The target is the RNA polymerase sigma24 factor from Mycobacteriales.

Target sequence: MSETAEDEALLVAALRAGDERAFARLVDRYAPSMLRVARGYVPSHEVAEDVVQETWIALFGGISKFEGRSSVRTWLFAVLVNIAKNRGVRERRTSEGSNDSTKTVDSRRFRPANDPEWPGHWREEAEPSPFPDTPEGSALGAELVAVAQREIDRLPERQRVVVTMRDVLGLDSDEVCELLDLSVGNQRVLLHRGRSMVRAALESYLQEEGR

Starting nanobody binder, numbered sequentially along the chain: QVQLQESGGGLVQPGGSLRLSCAASGFTFSDYSMYWVRQAPEKGLEWVSTIKSDGSKKYYKDSVKGRFTVSRDNAKNTLYLQMNSLKPEDAAQYYCAKEKPGGISYLGPLEEALYRGQGTQVTVSS

The two are predicted to dock like this:
Amino acid sequence: MSETAEDEALLVAALRAGDERAFARLVDRYAPSMLRVARGYVPSHEVAEDVVQETWIALFGGISKFEGRSSVRTWLFAVLVNIAKNRGVRERRTSEGSNDSTKTVDSRRFRPANDPEWPGHWREEAEPSPFPDTPEGSALGAELVAVAQREIDRLPERQRVVVTMRDVLGLDSDEVCELLDLSVGNQRVLLHRGRSMVRAALESYLQEEGR
Amino acid sequence: QVQLQESGGGLVQPGGSLRLSCAASGFTFSDYSMYWVRQAPEKGLEWVSTIKSDGSKKYYKDSVKGRFTVSRDNAKNTLYLQMNSLKPEDAAQYYCAKEKPGGISYLGPLEEALYRGQGTQVTVSS
């Protein structure tokens, strides 16, 4: 699915007009990915559902301020990540009994002074999409998508968030680095590791089916 | 340290054209989205255009679509804004800008979200 500038303008106009059907379509399209991303910041599925609901409320109340500096999708996930990070901090303070030795969230949402950027540069490989590029609507295609989604859900949290943003949502590297406060190198490592796990799962599934 | 130096402003008649340039240093230019913002007298900062790090997507304020084109040359660490069919309402101080960390370039007020240079003045008069 691709978004054109004209489709984006129509979507924004509908959301600003309070069109409940436009809002419902966003919910249907993005809620599963929003849950995946939120779960990277909060301790439970229930808290992640609260974060997603808070995000929808913030979107509804804030769409009049959306200026089109990015796509609505990118803006939606910026709102989500901001809420999820703040909620995750509150959840840790409640469960840990108020550790007073650390700075606030803002001191930890950027690169720490002593955390070196991962120095490697990957050789870019010509590789297919992490999701299989099979005939549309086939039973095999649908099953491969399901396998990929299950393996994404099994990834370590940071890998899951990066793979979801890059490969499921189609956000670009610079967008993901800004949203998640990651260096380019760290994002590349997380993405590579996550993609490798998903690819291995898909290859294993295909070998079993070809037997 | 982030350094942004804009140039190319000047006086132009309505309907005229200008090309702004911005020399960037102090960061890896090709890793970041870049922005043009502007400020008319006694007004706040107004977003004009965004270009992604590899130049693959470009976004424009509605009032400048079709007239302005943002571009970048990552080999030269330079951002450009081609402004055609200039109107009196386009007169402003124009700034090249870079996102601050933490995603606030998508959410917050532009003044808090962006590093910017000193700007270059665009004047449109009949």
């Amino acid at each position: 699915m691709s978004e054109t500038a004209e489709d984006e303008a129509l979507l924004v106009a509908a959301l600003r007009a309070g069109d409940e059907r436009a809002f419902a379509r966003l919910v249907d399209r993005y809620a599963p990915s929003m849950l995946r991303v939120a779960r990277g910041y909060v301790p439970s599925h229930e808290v992640a559902e609260d974060v997603v609901q808070e995000t929808w409320i913030a979107l509804f109340g804030g769409i009049s301020k959306f200026e089109g500096r990015s796509s609505v999708r990118t803006w939606l996930f910026a709102v989500l990540v901001n809420i999820a990070k703040n909620r995750g901090v509150r959840e840790r303070r409640t469960s840990e009994g108020s550790n007073d030795s650390t700075k606030t969230v803002d001191s930890r949402r950027f690169r720490p002074a002593n955390d070196p950027e991962w120095p490697g540069h990957w050789r870019e490989e010509a590789e297919p999409s992490p999701f299989p590029d099979t005939p549309e609507g086939s039973a095999l295609g649908a099953e491969l998508v399901a396998v990929a989604q299950r393996e994404i859900d099994r990834l370590p949290e940071r890998q899951r968030v990066v793979v979801t943003m890059r490969d499921v949502l189609g956000l670009d590297s610079d967008e993901v680095c800004e949203l998640l406060d990651l260096s380019v190198g760290n994002q590349r490592v997380l993405l590579h590791r996550g993609r490798s796990m998903v690819r291995a799962a898909l290859e294993s599934y295909l070998q079993e089916e070809g037997r | 340290q982030v350094q942004l130096q804009e140039s190319g402003g000047g006086l132009v008649q309505p309907g005229g054209s200008l090309r702004l340039s911005c020399a960037a240093s102090g960061f890896t230019f090709s890793d970041y989205s870049m922005y043009w913002v502007r400020q008319a007298p006694e007004k706040g900062l107004e977003w004009v255009s965004t270009i992604k790090s590899d130049g693959s997507k470009k976004y424009y304020k509605d009032s400048v679509k079709g007239r302005f084109t943002v571009s970048r040359d990552n080999a030269k660490n330079t951002l450009y804004l081609q402004m055609n069919s200039l109107k009196p309402e386009d007169a402003a101080q124009y700034y090249c800008a870079k996102e601050k960390p933490g995603g606030i370039s998508y959410l917050g007020p532009l003044e808090e979200a962006l590093y910017r240079g000193q700007g270059t003045q665009v004047t449109v008069s009949s």

All structures and outcomes here are computed predictions, not laboratory measurements.

The first design changes serine 105 to arginine and tyrosine 106 to arginine in the binder's CDR3 loop. Ser105 hydrogen-bonds to the target's Arg69 and Glu178, while Tyr106 bonds to Glu178 and rests against Ser70, Thr74, Ala78 and Leu179. Compared with the starting binder, the pair produces far looser predicted binding. No reliable complex emerges, perhaps because two long, charged side chains cannot reproduce that close fit.

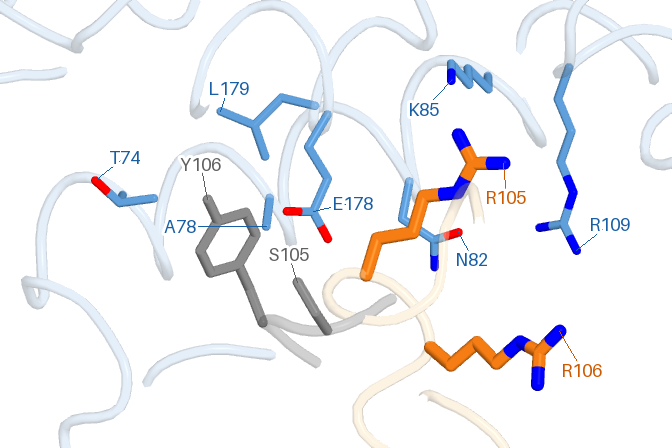
Arg105 and Arg106 (orange) are overlaid on the earlier pose, with the old side chains in gray and target residues, including Thr74, Ala78 and Glu178, in blue. In every panel, a dashed line is a polar contact in that particular model; the description keeps to bonds found in a majority of the models.

The next design changes tyrosine 106 to histidine and glycine 108 to glutamate. The Gly108 backbone hydrogen-bonds to the target's Arg69. With both in place, the binder is predicted to underperform the running best, still the starting sequence. His106 bonds to the target's Ser70 and Trp75 but packs only against Ala78, and Glu108 loses the Arg69 bond. Either the reduced packing or the missing bond could be responsible.

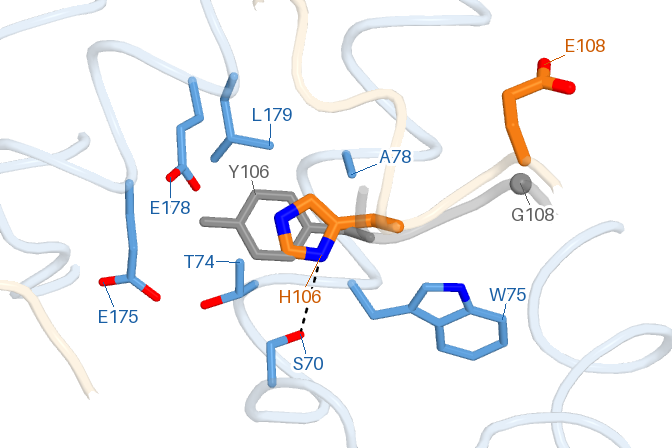
His106 and Glu108 appear with target Ser70, Trp75 and Ala78.

Another design changes serine 105 to lysine and glycine 108 to glutamine, replacing two residues whose backbones hold the target's Arg69. The pair seems strongly unfavorable to modelled binding. The binder finds no convincing placement, which suggests limited room at one or both positions.

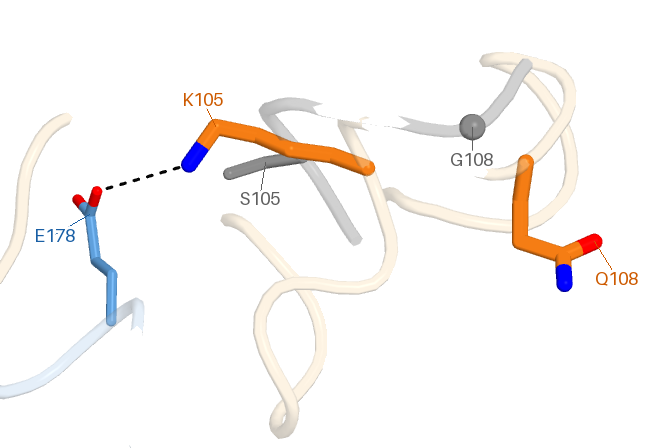
Lys105 and Gln108 appear with target Glu178.

Serine 105 to alanine comes next, together with leucine 107 to phenylalanine. Leu107 lies against the target's helical Ala78, Val79 and Asn82. These substitutions produce tighter predicted binding, and the design becomes the running best. Phe107 keeps those contacts and adds the target's Trp75, so the ring plausibly fills this largely nonpolar patch better. Ala105 retains the backbone bond to Arg69 but gives up Glu178, whose backbone now bonds to the binder's Gly102.

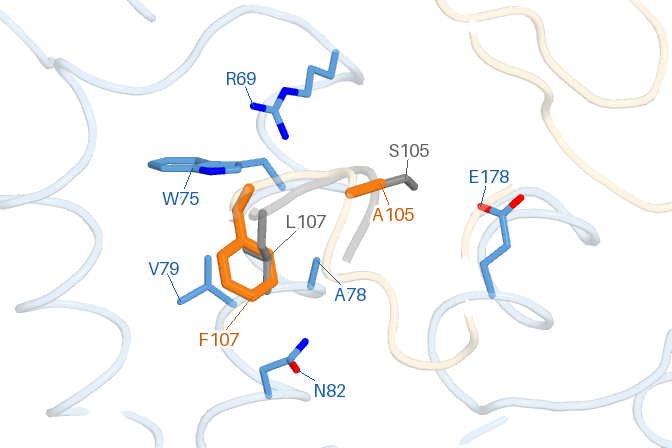
Ala105 and Phe107 appear with target Arg69, Trp75, Val79 and Glu178.

On that background, a design changes tyrosine 32 to histidine and isoleucine 104 to threonine. Tyr32, in CDR1, only grazes the target's Asp174 and Glu178, as Ile104 does Arg69 and Asn82. The binder is predicted to outperform the running best, and both substitutions carry forward. Neither new residue makes much contact, so their own interactions do not explain the gain. Elsewhere, the binder's Lys57 forms a salt bridge with target Asp172, and Gly102 switches its bond from target Glu178 to Asp181.

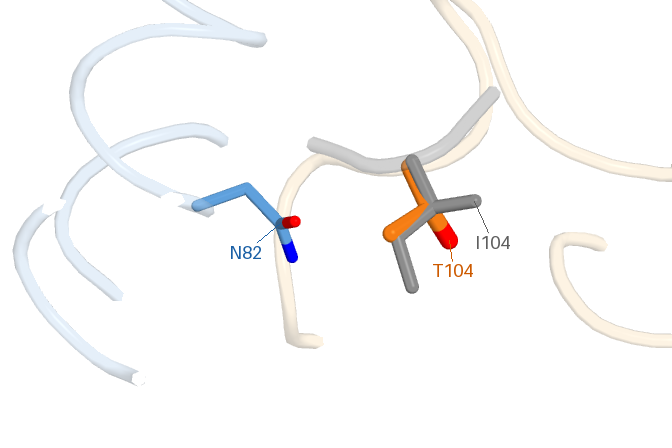
Thr104 appears with target Asn82.

In CDR2, tyrosine 59 to asparagine replaces a ring that leans on the target's Arg69 and Ser70. The substitution seems inconsequential for predicted binding and is not kept. Asn59 hardly reaches Arg69, while the binder's Tyr35 gains a bond to target Glu178 and a few other contacts lapse. The ring may contribute little, or the rearrangement may offset its loss.

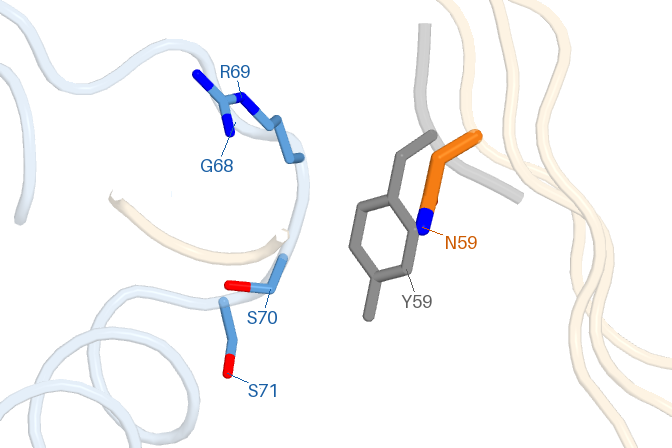
Asn59 appears with the target loop from Gly68 to Ser71.

The following design combines tyrosine 35 to asparagine with alanine 105 to glutamine. Tyr35 skims the target's Glu178, and the Ala105 backbone bonds to Arg69. Against the running best, this produces much looser computed binding. Gln105 keeps the backbone bond, but Asn35 has no lasting target contact, and the binder's Trp47 and Lys52 lose some of theirs. Tyr35 may support the binding surface, or glutamine may crowd it.

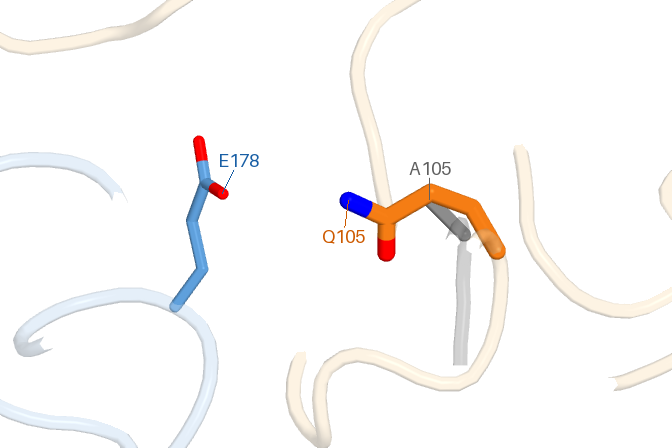
Gln105 appears with target Glu178.

Serine 33 to lysine is then paired with glycine 102 to serine. Ser33 hydrogen-bonds to the target's Asp174 and Glu178, and the Gly102 backbone to Asp181. With these in place, the binder falls far short of the running best in the prediction. No trustworthy pose results. Although lysine complements the nearby acids in charge, either new side chain may be too large for its site.

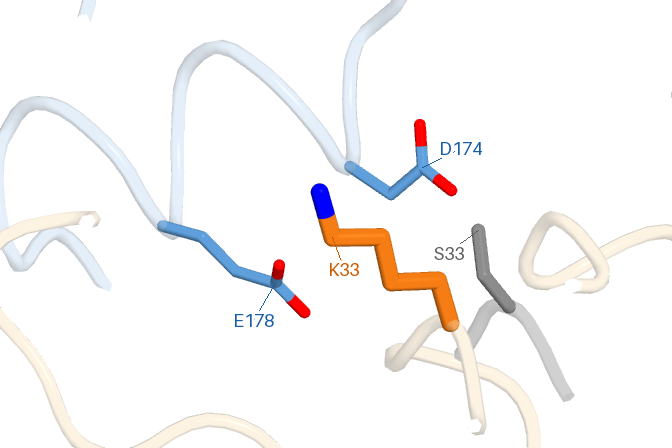
Lys33 appears with target Asp174 and Glu178.

A single substitution, glutamate 99 to proline, alters a CDR3 residue that presses against the target's Glu178, bringing two negative charges together. It appears favorable to predicted binding and joins the running best. Pro99 keeps the packing without the charge, so relief of repulsion is the likely reason, perhaps helped by a stiffer loop. The binder's Pro101 again meets target Asp181, and Gly102 regains its backbone bond to Glu178, although Ser33 loses its hydrogen bonds.

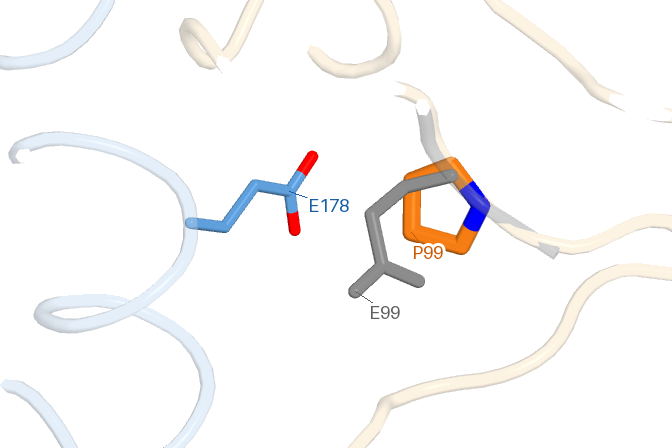
Pro99 appears with target Glu178.

The next design changes serine 33 to histidine and glycine 102 to proline. Ser33 now only brushes the target's Asp174 and Glu178, while the Gly102 backbone bonds to Asn82 and Glu178. Relative to the running best, the pair produces far weaker predicted binding. The complex cannot be modelled reliably. Proline restricts the backbone and lacks an amide hydrogen, which could disrupt those bonds, though histidine's bulk may also matter.

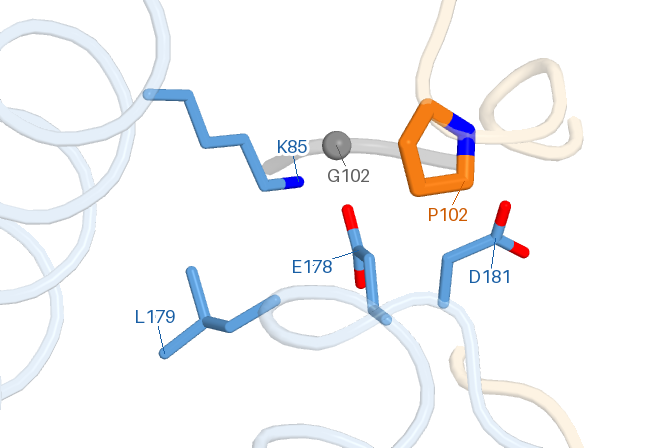
Pro102 is overlaid on the earlier pose with target Lys85, Glu178 and Asp181.

Alanine 105 to tyrosine and phenylalanine 107 to tryptophan enlarge the residues that meet the target's Arg69 and its Trp75 patch, respectively. With both in place, the binder is expected to underperform the running best by a wide margin. It has no dependable docking position, possibly because one or both rings exceed the available space.

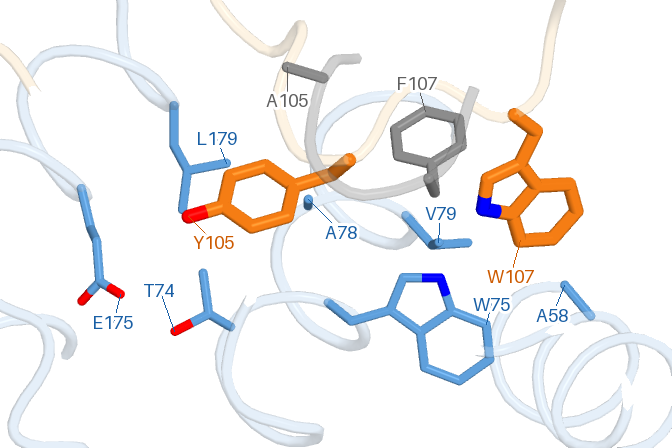
Tyr105 and Trp107 are overlaid on the earlier pose with target Trp75, Ala78, Val79 and Leu179.

Further along CDR3, leucine 110 to asparagine replaces a side chain lying against the target's Arg69. This seems highly unfavorable to predicted binding. Asn110 makes no persistent target contact, and a new backbone bond from the binder's Tyr106 to Arg69 does not compensate. Leucine probably supplies nonpolar packing that a polar residue of similar size cannot.

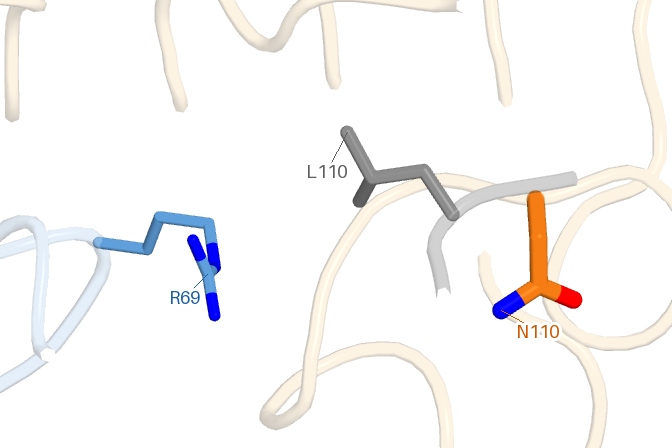
Asn110 appears with target Arg69.

In CDR2, lysine 52 to glutamate reverses a charge that forms salt bridges with the target's Asp174 and Glu175. Compared with the running best, it produces looser modelled binding. Glu52 sits near both acids and target Asp172, so repulsion most likely replaces attraction.

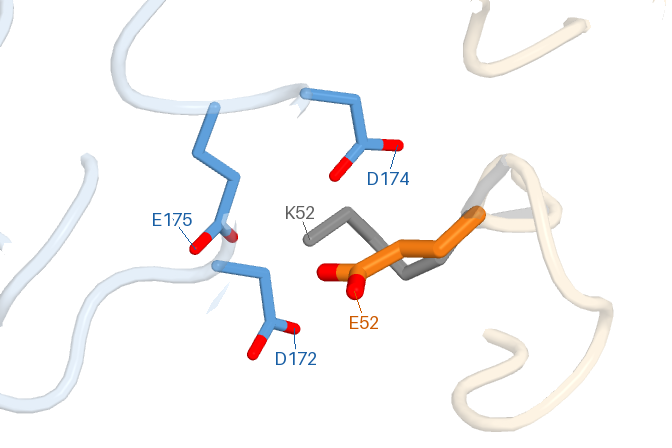
Glu52 appears with target Asp172, Asp174 and Glu175.

Alanine 105 to serine restores the original residue at a position whose backbone bonds to the target's Arg69. With it in place, the binder is predicted to match the running best, so alanine stays. Ser105 adds a hydrogen bond to target Glu178 without evident benefit. Either small residue appears to fit, which suggests that Phe107 supplied the gain when it arrived with Ala105.

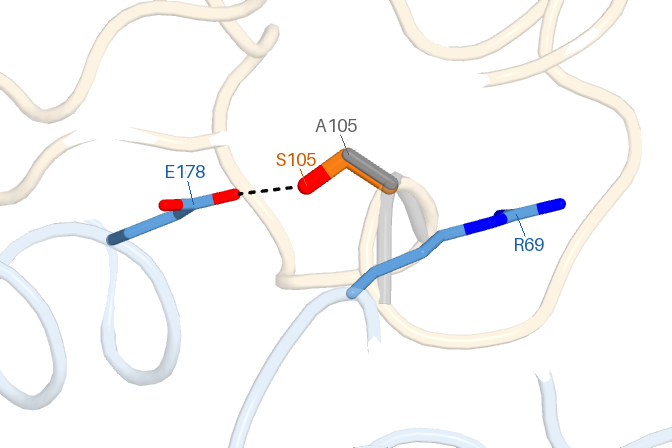
Ser105 appears with target Arg69 and Glu178.

Another design changes serine 33 to tyrosine and glycine 102 to isoleucine. Ser33 lightly touches the target's Asp174 and Glu178, and Gly102 bonds to Asn82 and Glu178. Placed in the running best, the pair seems very unfavorable to computed binding. No credible pose is found. Crowding is a plausible cause, but these two positions only ever change together, so their effects cannot be separated.

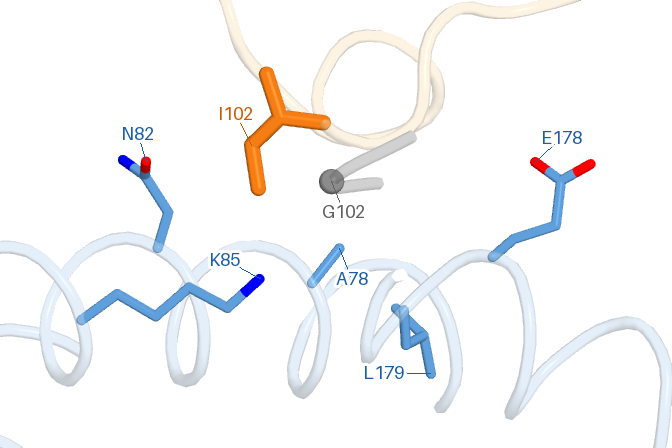
Ile102 appears with target Asn82, Lys85 and Glu178.

The best design overall carries tyrosine 32 to histidine, glutamate 99 to proline, isoleucine 104 to threonine, serine 105 to alanine and leucine 107 to phenylalanine. It is predicted to bind far better than the start, with a confidently modelled interface.

Final sequence: QVQLQESGGGLVQPGGSLRLSCAASGFTFSDHSMYWVRQAPEKGLEWVSTIKSDGSKKYYKDSVKGRFTVSRDNAKNTLYLQMNSLKPEDAAQYYCAKPKPGGTAYFGPLEEALYRGQGTQVTVSS

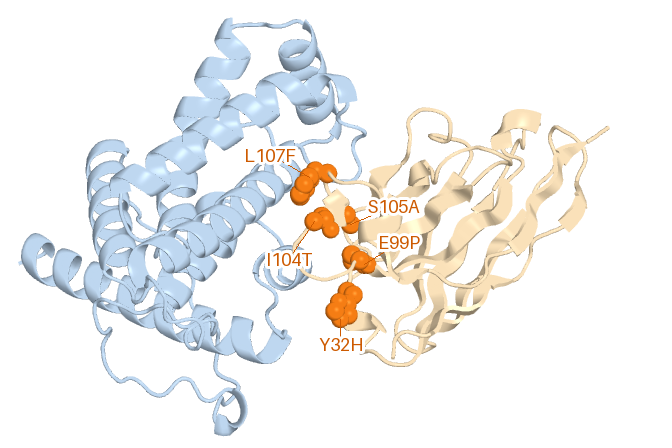
The final complex shows the target in pale blue and the binder in pale orange, with substituted side chains as orange spheres.

Against this target, the predictions favor an interface led by CDR3. Tyr106 spans the target's Thr74, Ala78, Glu178 and Leu179, Phe107 covers the Trp75 and Val79 patch, and nonpolar Leu110 lies against Arg69. Small binder residues supply backbone hydrogen bonds: glycine at 102 and 108, and alanine or serine at 105. Facing the target's acidic stretch from Asp172 to Glu178, the predictions prefer a positive lysine at binder position 52 and an uncharged proline at 99, whereas the ring at 59 appears dispensable.

They disfavor negative charge opposite that stretch and a polar replacement for Leu110. Designs that replace Tyr106, or put larger residues at 33, 102, 108 or (beyond serine) 105, also fare worse in the predictions, although that evidence comes only from paired substitutions.